Biochemist: The target is a HicB family antitoxin from a type II toxin-antitoxin system of Chloroflexota.

Its sequence is: MAIYTVVLVPDRDKGGYSVSVPALPGLLTQGDTREEALDAACEAIAFHLECLAEEGTPIPSDDSVVGDPAGVGVLIELIEVPST

The starting minibinder is: SLYREIQMLKRLVELVKRGKARIRPEPKEEDRDYLFVSVTVNGNPFMYAYPADEEPLEEIRDYLREHAGESEGIAEIADYAEELIEEQRRRNA

Predicted structure:
């Protein structure tokens, strides 16, 4: 299991959240609710880590330092994901 | 450097060739500073955003064109990358 910081940004037009992962730049997910967005992030991160492990690439650690949220409704969460 | 991100894209292409993933372009009119690639694995959609820096983007385009085979999605991402390269050249001209 590995722990990652995720940043959830509300989607004002469609509702729900878009999620980014600071330790895995460029990986983006979304969900219609906070819980769905976190579930999608967990699945996407697990896939990413599985690909790295299959290549023998070291799994990035979560050294993210994220200050207070700048936008209205932006959430910063810690999630635990399966790792190989 | 975008080395790790480019390696992940190469891995995605290998998974597409094995029928284990689908990828396609997801261009965003309001954000031409990134190449957005939609990924679906086992019905689970997500996205990768690659910074549209000209030199790394040329490497991505060339790799995708070399490995597209019959994959329409890979070829479409290569064309999308080409569009972003051309836009950056015009902005820098």

How does it sit?

Structural biologist: Its third strand pairs with the backbone of target Gly26 and Leu28, while its first helix lies against the target helix bearing Phe47, His48 and Cys51. All structures and outcomes here are computed, not measured, and real binding may differ.

Biochemist: What comes of the binder swaps Arg4→Gln and Tyr48→Asn?

Structural biologist: A large predicted loss, with no reliable pose. Arg4 only grazes the target, but Tyr48 rests on target Leu27 and His48 and hydrogen-bonds to the latter, so losing its ring is the likelier cause.

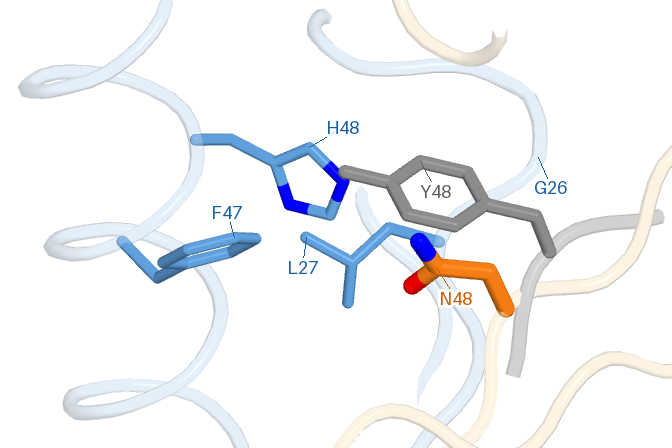
Tyr48→Asn beside target Leu27 and His48, with the old side chain gray, the new one orange and target residues blue. Dashes in these pictures mark polar contacts in a single prediction; a bond that most other predictions lack is treated as absent in the text.

Biochemist: And Arg11→Lys with Gln88→Glu?

Structural biologist: That outperforms the start in silico and becomes the working design. On the first helix, Lys11 keeps arginine's contact with target Cys51 and salt bridge to target Glu54, and adds a bridge to neighbouring Glu55. Position 88 is outside the interface, so the extra charge pairing probably explains it.

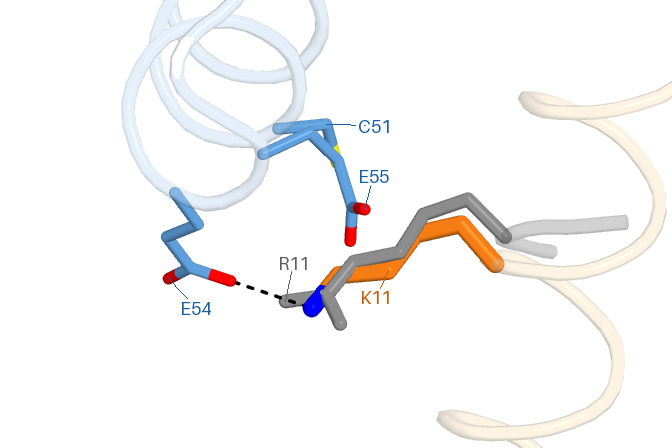
Arg11→Lys with target Cys51, Glu54 and Glu55.

Biochemist: What about Lys11→Arg, Phe36→Arg, Val41→Leu and Tyr48→Phe?

Structural biologist: A far poorer predicted binder, with uncertain placement. In the working design, second-strand Phe36 and Val41 cover target Leu28 and Phe47 respectively. Putting charge on that greasy surface may hurt, as may removing Tyr48's hydroxyl.

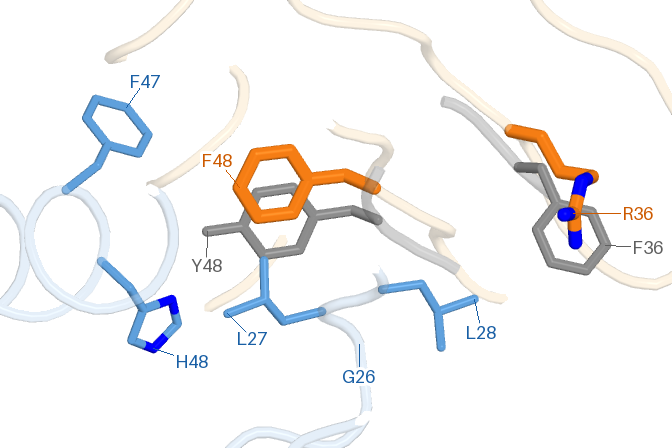
Tyr48→Phe and Phe36→Arg near target Leu28 and His48.

Biochemist: How do Leu2→Arg, Arg4→Gly, Asn44→Glu and Met47→Arg fare?

Structural biologist: They are expected to reduce affinity sharply, and no pose is convincing. Met47's nonpolar contact with target Leu28 may suit arginine poorly, and glutamate could repel target Glu43, Asn44's hydrogen-bond partner.

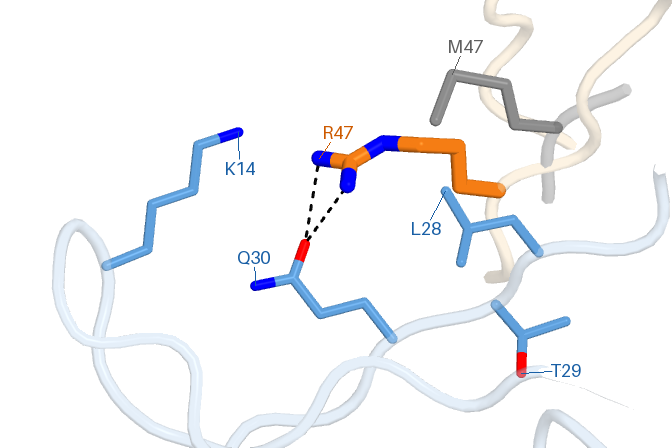
Met47→Arg near target Leu28, Thr29 and Gln30.

Biochemist: And Met8→Asn, Lys11→Leu, Leu15→Phe and Tyr48→Leu?

Structural biologist: Another large predicted loss, without a dependable pose. This step alters Met8, which lies on target His48 and Cys51, and Leu15, on target Phe47. It also removes Lys11's charge and Tyr48's ring, so the blame cannot be assigned.

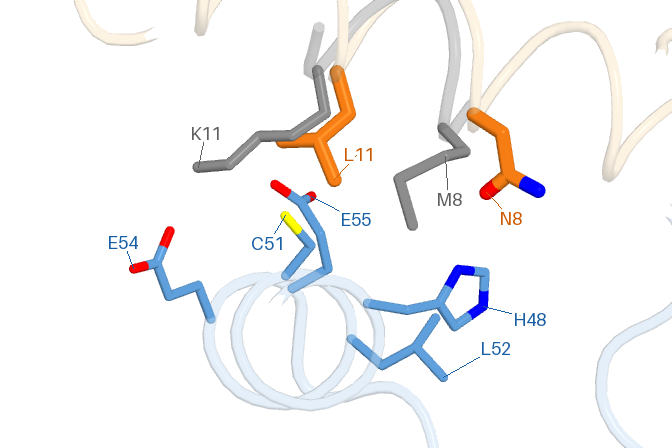
Lys11→Leu and Met8→Asn laid onto the earlier pose, near target His48, Cys51 and Glu54.

Biochemist: What do Gln7→Lys and Glu59→Val do?

Structural biologist: The variant underperforms badly in silico and cannot be placed reliably. Neither original residue, in the first and second helices respectively, touches the target steadily, so the contacts offer no explanation.

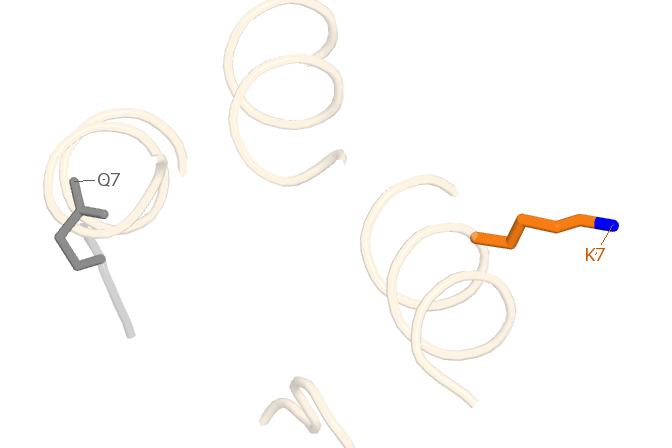
Gln7→Lys laid onto the earlier pose, with no target residue close enough to draw.

Biochemist: And Gln7→Lys with Leu2→Glu?

Structural biologist: Predicted binding is about level, and neither is adopted. Glu2 finds no lasting partner and Lys7 only brushes target Thr57. Lys7 thus seems tolerable, which casts suspicion on Glu59→Val.

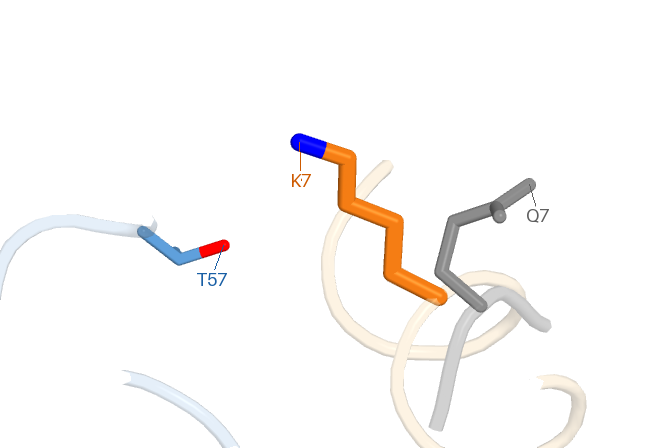
Gln7→Lys beside target Thr57.

Biochemist: What about Arg4→Pro with Glu59→Val?

Structural biologist: A heavy predicted loss, with no settled pose. Neither position holds the target in the working design. Val59 is again present and, being beta-branched, might destabilize the binder's second helix.

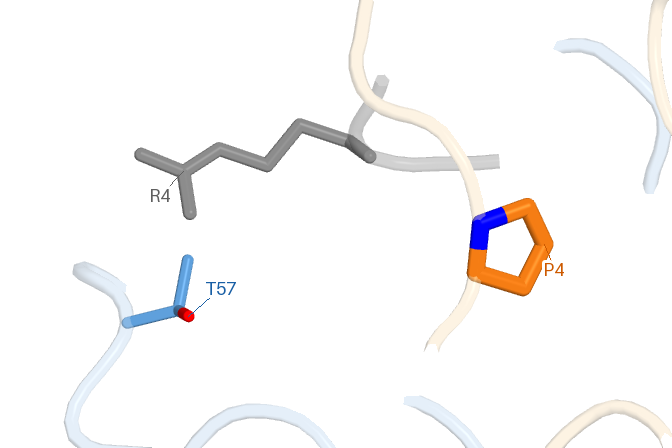
Arg4→Pro laid onto the earlier pose, near target Thr57.

Biochemist: How about Asn44→Asp and Ala49→Leu?

Structural biologist: This is a much poorer predicted binder. Leu49 keeps the backbone hydrogen bond to target Gly26 and presses against it and Leu28, but binder Phe36 loses its hold on that leucine, suggesting crowding. Asp44 also gives up the hydrogen bond to target Glu43.

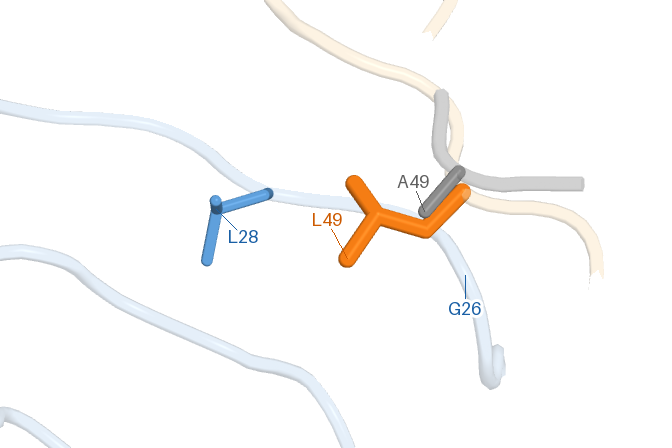
Ala49→Leu with target Gly26 and Leu28.

Biochemist: And Lys11→Arg with Phe36→Met?

Structural biologist: It underperforms in silico. Arg11 still meets target Cys51 but forms neither salt bridge, and Met36 scarcely reaches target Leu28, which the broad ring covers. Either could matter.

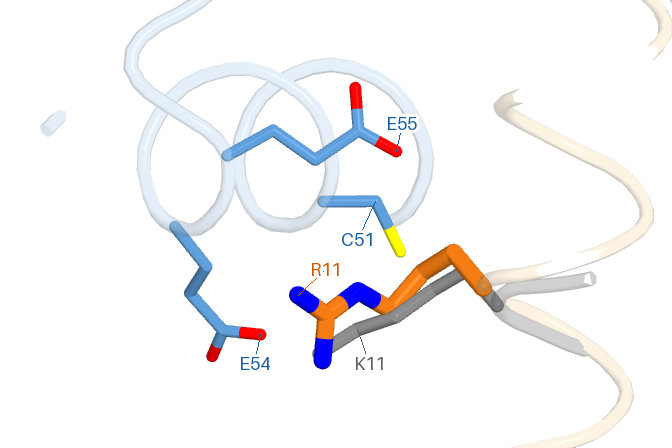
Lys11→Arg with target Cys51, Glu54 and Glu55.

Biochemist: What follows from Lys11→Ala and Met47→Phe?

Structural biologist: Affinity is expected to fall steeply, and the pose is unresolved. Alanine cannot pair with the target's glutamates, and a rigid ring may fit target Leu28 less well than flexible methionine.

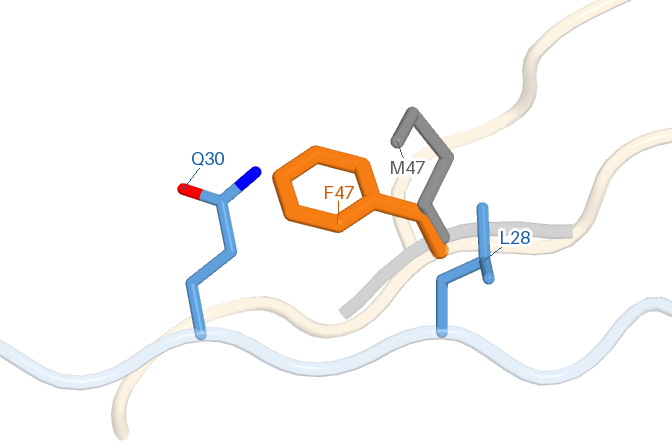
Met47→Phe near target Leu28 and Gln30.

Biochemist: And Met8→Leu with Asn44→Arg?

Structural biologist: A large predicted loss, again without a trustworthy pose. Branched leucine may sit awkwardly on target His48 and Cys51, or arginine may be too long to replace Asn44 beside target Glu43, despite its complementary charge.

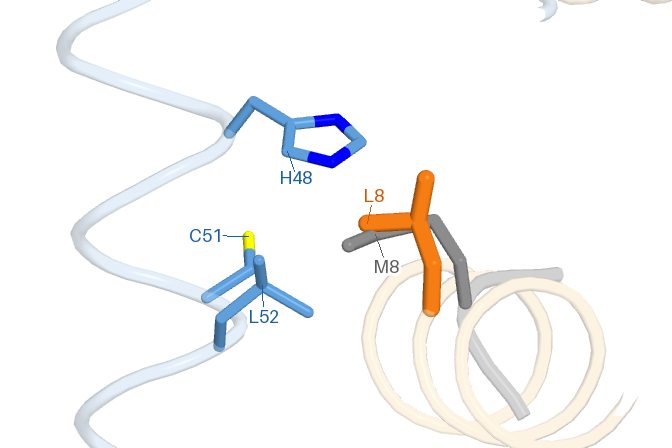
Met8→Leu near target His48, Cys51 and Leu52.

Biochemist: What about Leu2→Glu, Arg4→Pro, Glu5→Asp and Gln7→Lys?

Structural biologist: A predicted gain, and all four enter the working design. The binder's opening loop now engages: Glu2 lies on target Pro25, Pro4 on target Gly26, and Tyr3 on both. Asp5 stays free, Lys7 skims target Glu55 and Thr57, and Asn44 leans on target Glu43, though Lys11 loses its bridge to target Glu55. Since Glu2 with Lys7 is neutral, proline stiffening the loop is plausible, but Asp5 may contribute.

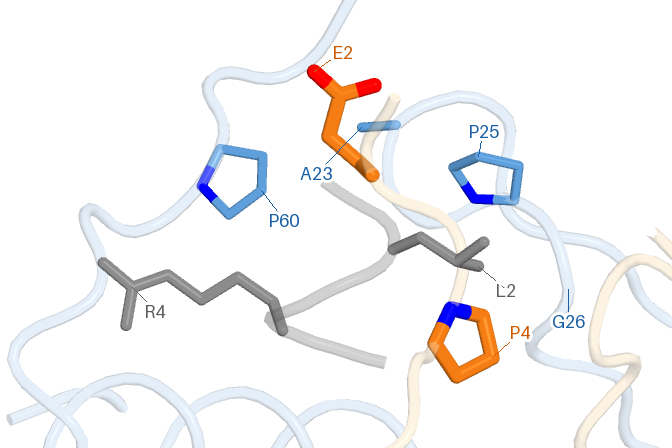
Arg4→Pro and Leu2→Glu near target Pro25 and Gly26, with the old binder laid onto the new pose.

Biochemist: How do Lys11→Arg, Asn44→Thr, Phe46→Ile and Tyr48→His compare?

Structural biologist: They underperform severely in silico, leaving the placement doubtful. Phe46 ordinarily nestles among target Leu27, Ala44 and Phe47, and shrinking both it and Tyr48 probably underfills the interface, though the other swaps may add to the damage.

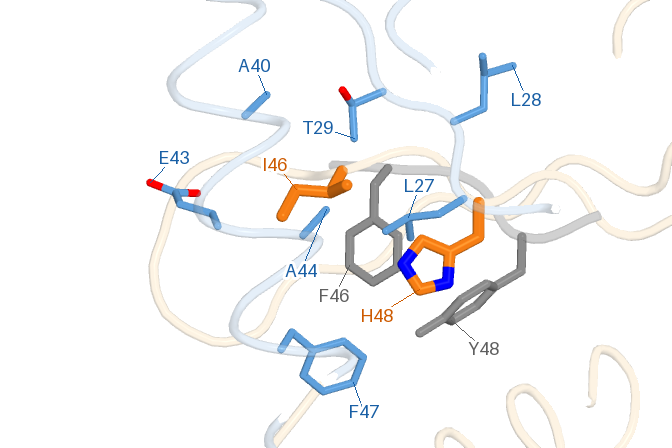
Phe46→Ile and Tyr48→His near target Leu27, Ala44 and Phe47.

Biochemist: And Glu2→Arg, Glu14→Asp, Ile23→Met and Tyr50→Phe?

Structural biologist: This step is expected to enhance affinity and becomes the working design. Arg2 keeps the contact with target Pro25, lies against target Ala23, hydrogen-bonds to its backbone and forms a salt bridge with target Asp63, which glutamate could not do. Lys11 slips off target Glu55. The other three make no steady target contact, so Arg2 is the likeliest contributor, although it is not isolated.

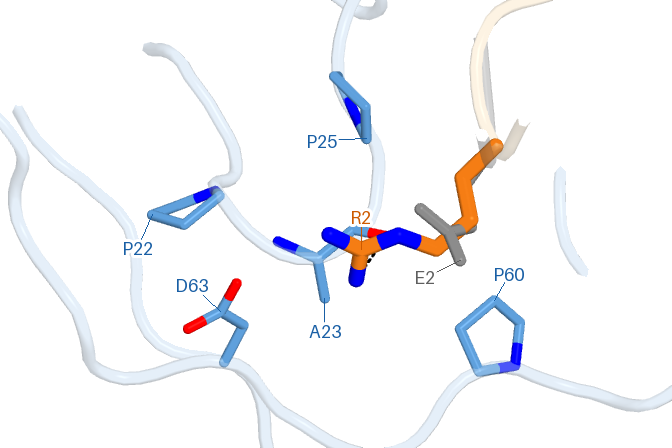
Glu2→Arg with target Ala23, Pro25 and Asp63.

Biochemist: What do Met8→Gln and Phe36→Tyr do?

Structural biologist: Predicted binding is essentially unchanged, so the working design stands. Gln8 stays on target His48 and trades target Cys51 for a hydrogen bond to target Glu55, while Tyr36 still covers target Leu28. Arg2 exchanges its packing against target Ala23 for a hydrogen bond to the backbone of target Ser61. These trades may cancel.

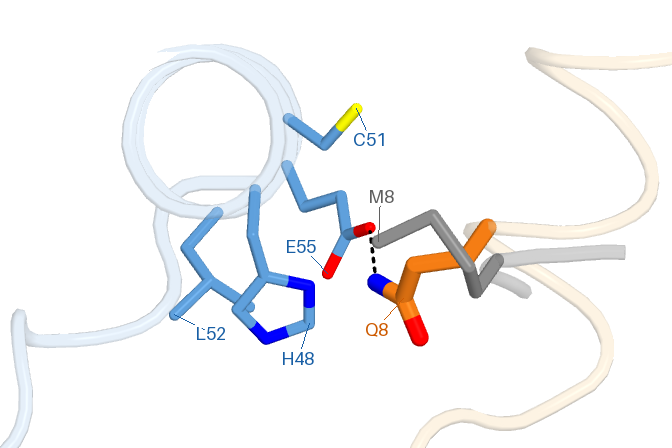
Met8→Gln with target His48, Cys51 and Glu55.

Biochemist: And Arg2→Gln, Tyr3→Arg, Phe36→Leu and Phe46→Leu?

Structural biologist: A far poorer predicted binder. Positions 2 to 4 let go of the target, and Ala49 no longer nestles against target Gly26. Leu36 misses target Leu28, while Leu46 keeps target Ala44 and Phe47 but loses Leu27. Leucine seems to lack the rings' reach.

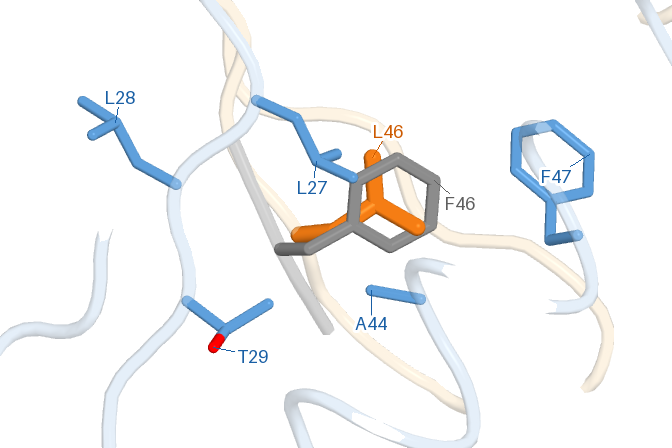
Phe46→Leu with target Leu27, Ala44 and Phe47.

Biochemist: What about Met8→Ser, Lys11→Arg, Leu15→Lys and Phe36→Tyr?

Structural biologist: A predicted loss. Ser8 appears too short for target His48 and Cys51. Arg11 touches target Cys51 and Glu55, but the bridge to target Glu54 passes to Lys15, which still lies on target Phe47. Tyr36 retains its contact, so the helix swaps look more responsible.

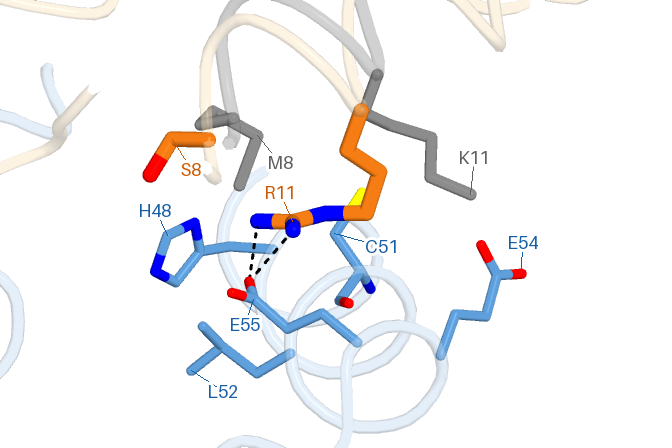
Lys11→Arg and Met8→Ser near target His48, Cys51 and Glu55.

Biochemist: And Phe46→Ala with Phe50→Tyr?

Structural biologist: They are expected to reduce affinity greatly. Ala46 only grazes the patch the ring fills and loses target Phe47, while Arg2 detaches from target Ala23. Position 50 has no steady partner either way, which points to the missing ring at 46.

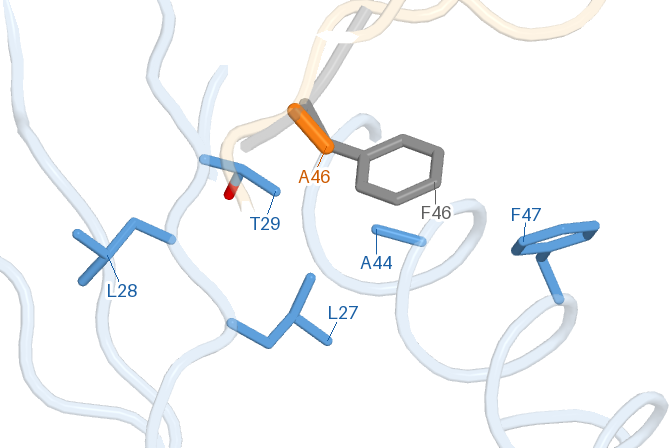
Phe46→Ala with target Leu27, Ala44 and Phe47.

Biochemist: Which design comes out best overall?

Structural biologist: The one carrying Leu2→Arg, Arg4→Pro, Glu5→Asp, Gln7→Lys, Arg11→Lys, Glu14→Asp, Ile23→Met, Tyr50→Phe and Gln88→Glu. It is a far better predicted binder than the start, with a confidently modelled interface.

Its sequence is: SRYPDIKMLKKLVDLVKRGKARMRPEPKEEDRDYLFVSVTVNGNPFMYAFPADEEPLEEIRDYLREHAGESEGIAEIADYAEELIEEERRRNA

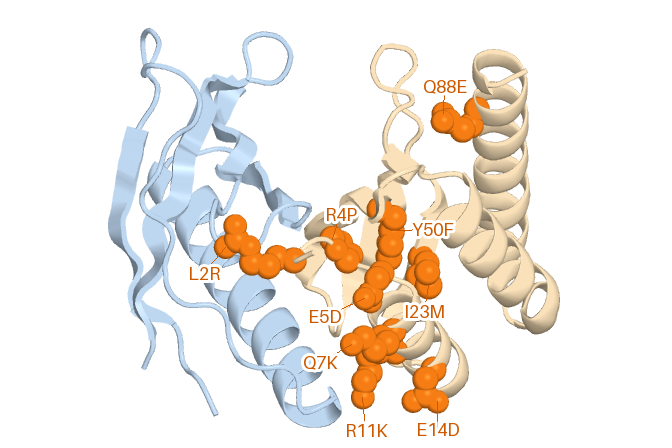
The final complex, with the target pale blue, the binder pale orange and side chains that differ from the start as orange spheres.

Biochemist: So what does this target want from a binder?

Structural biologist: The predictions favor a paired strand with aromatic side chains: Phe46 against target Leu27, Ala44 and Phe47, and Tyr48 hydrogen-bonded to target His48. They favor Met47 and an aromatic residue at 36 over target Leu28, a small Ala49, and nonpolar Leu12, Leu15 and Val41 around target Phe47.

At the edges, they prefer a long, unbranched side chain at 8, Lys11 facing target Glu54, and an Arg2, Tyr3, Pro4 loop that covers target Pro25 and Gly26 and reaches Asp63. They disfavor shrinking the interface rings, putting charge beside target Leu28, and replacing binder Asn44 or putting valine at 59. Because the swaps come in groups, each single-position preference remains an inference.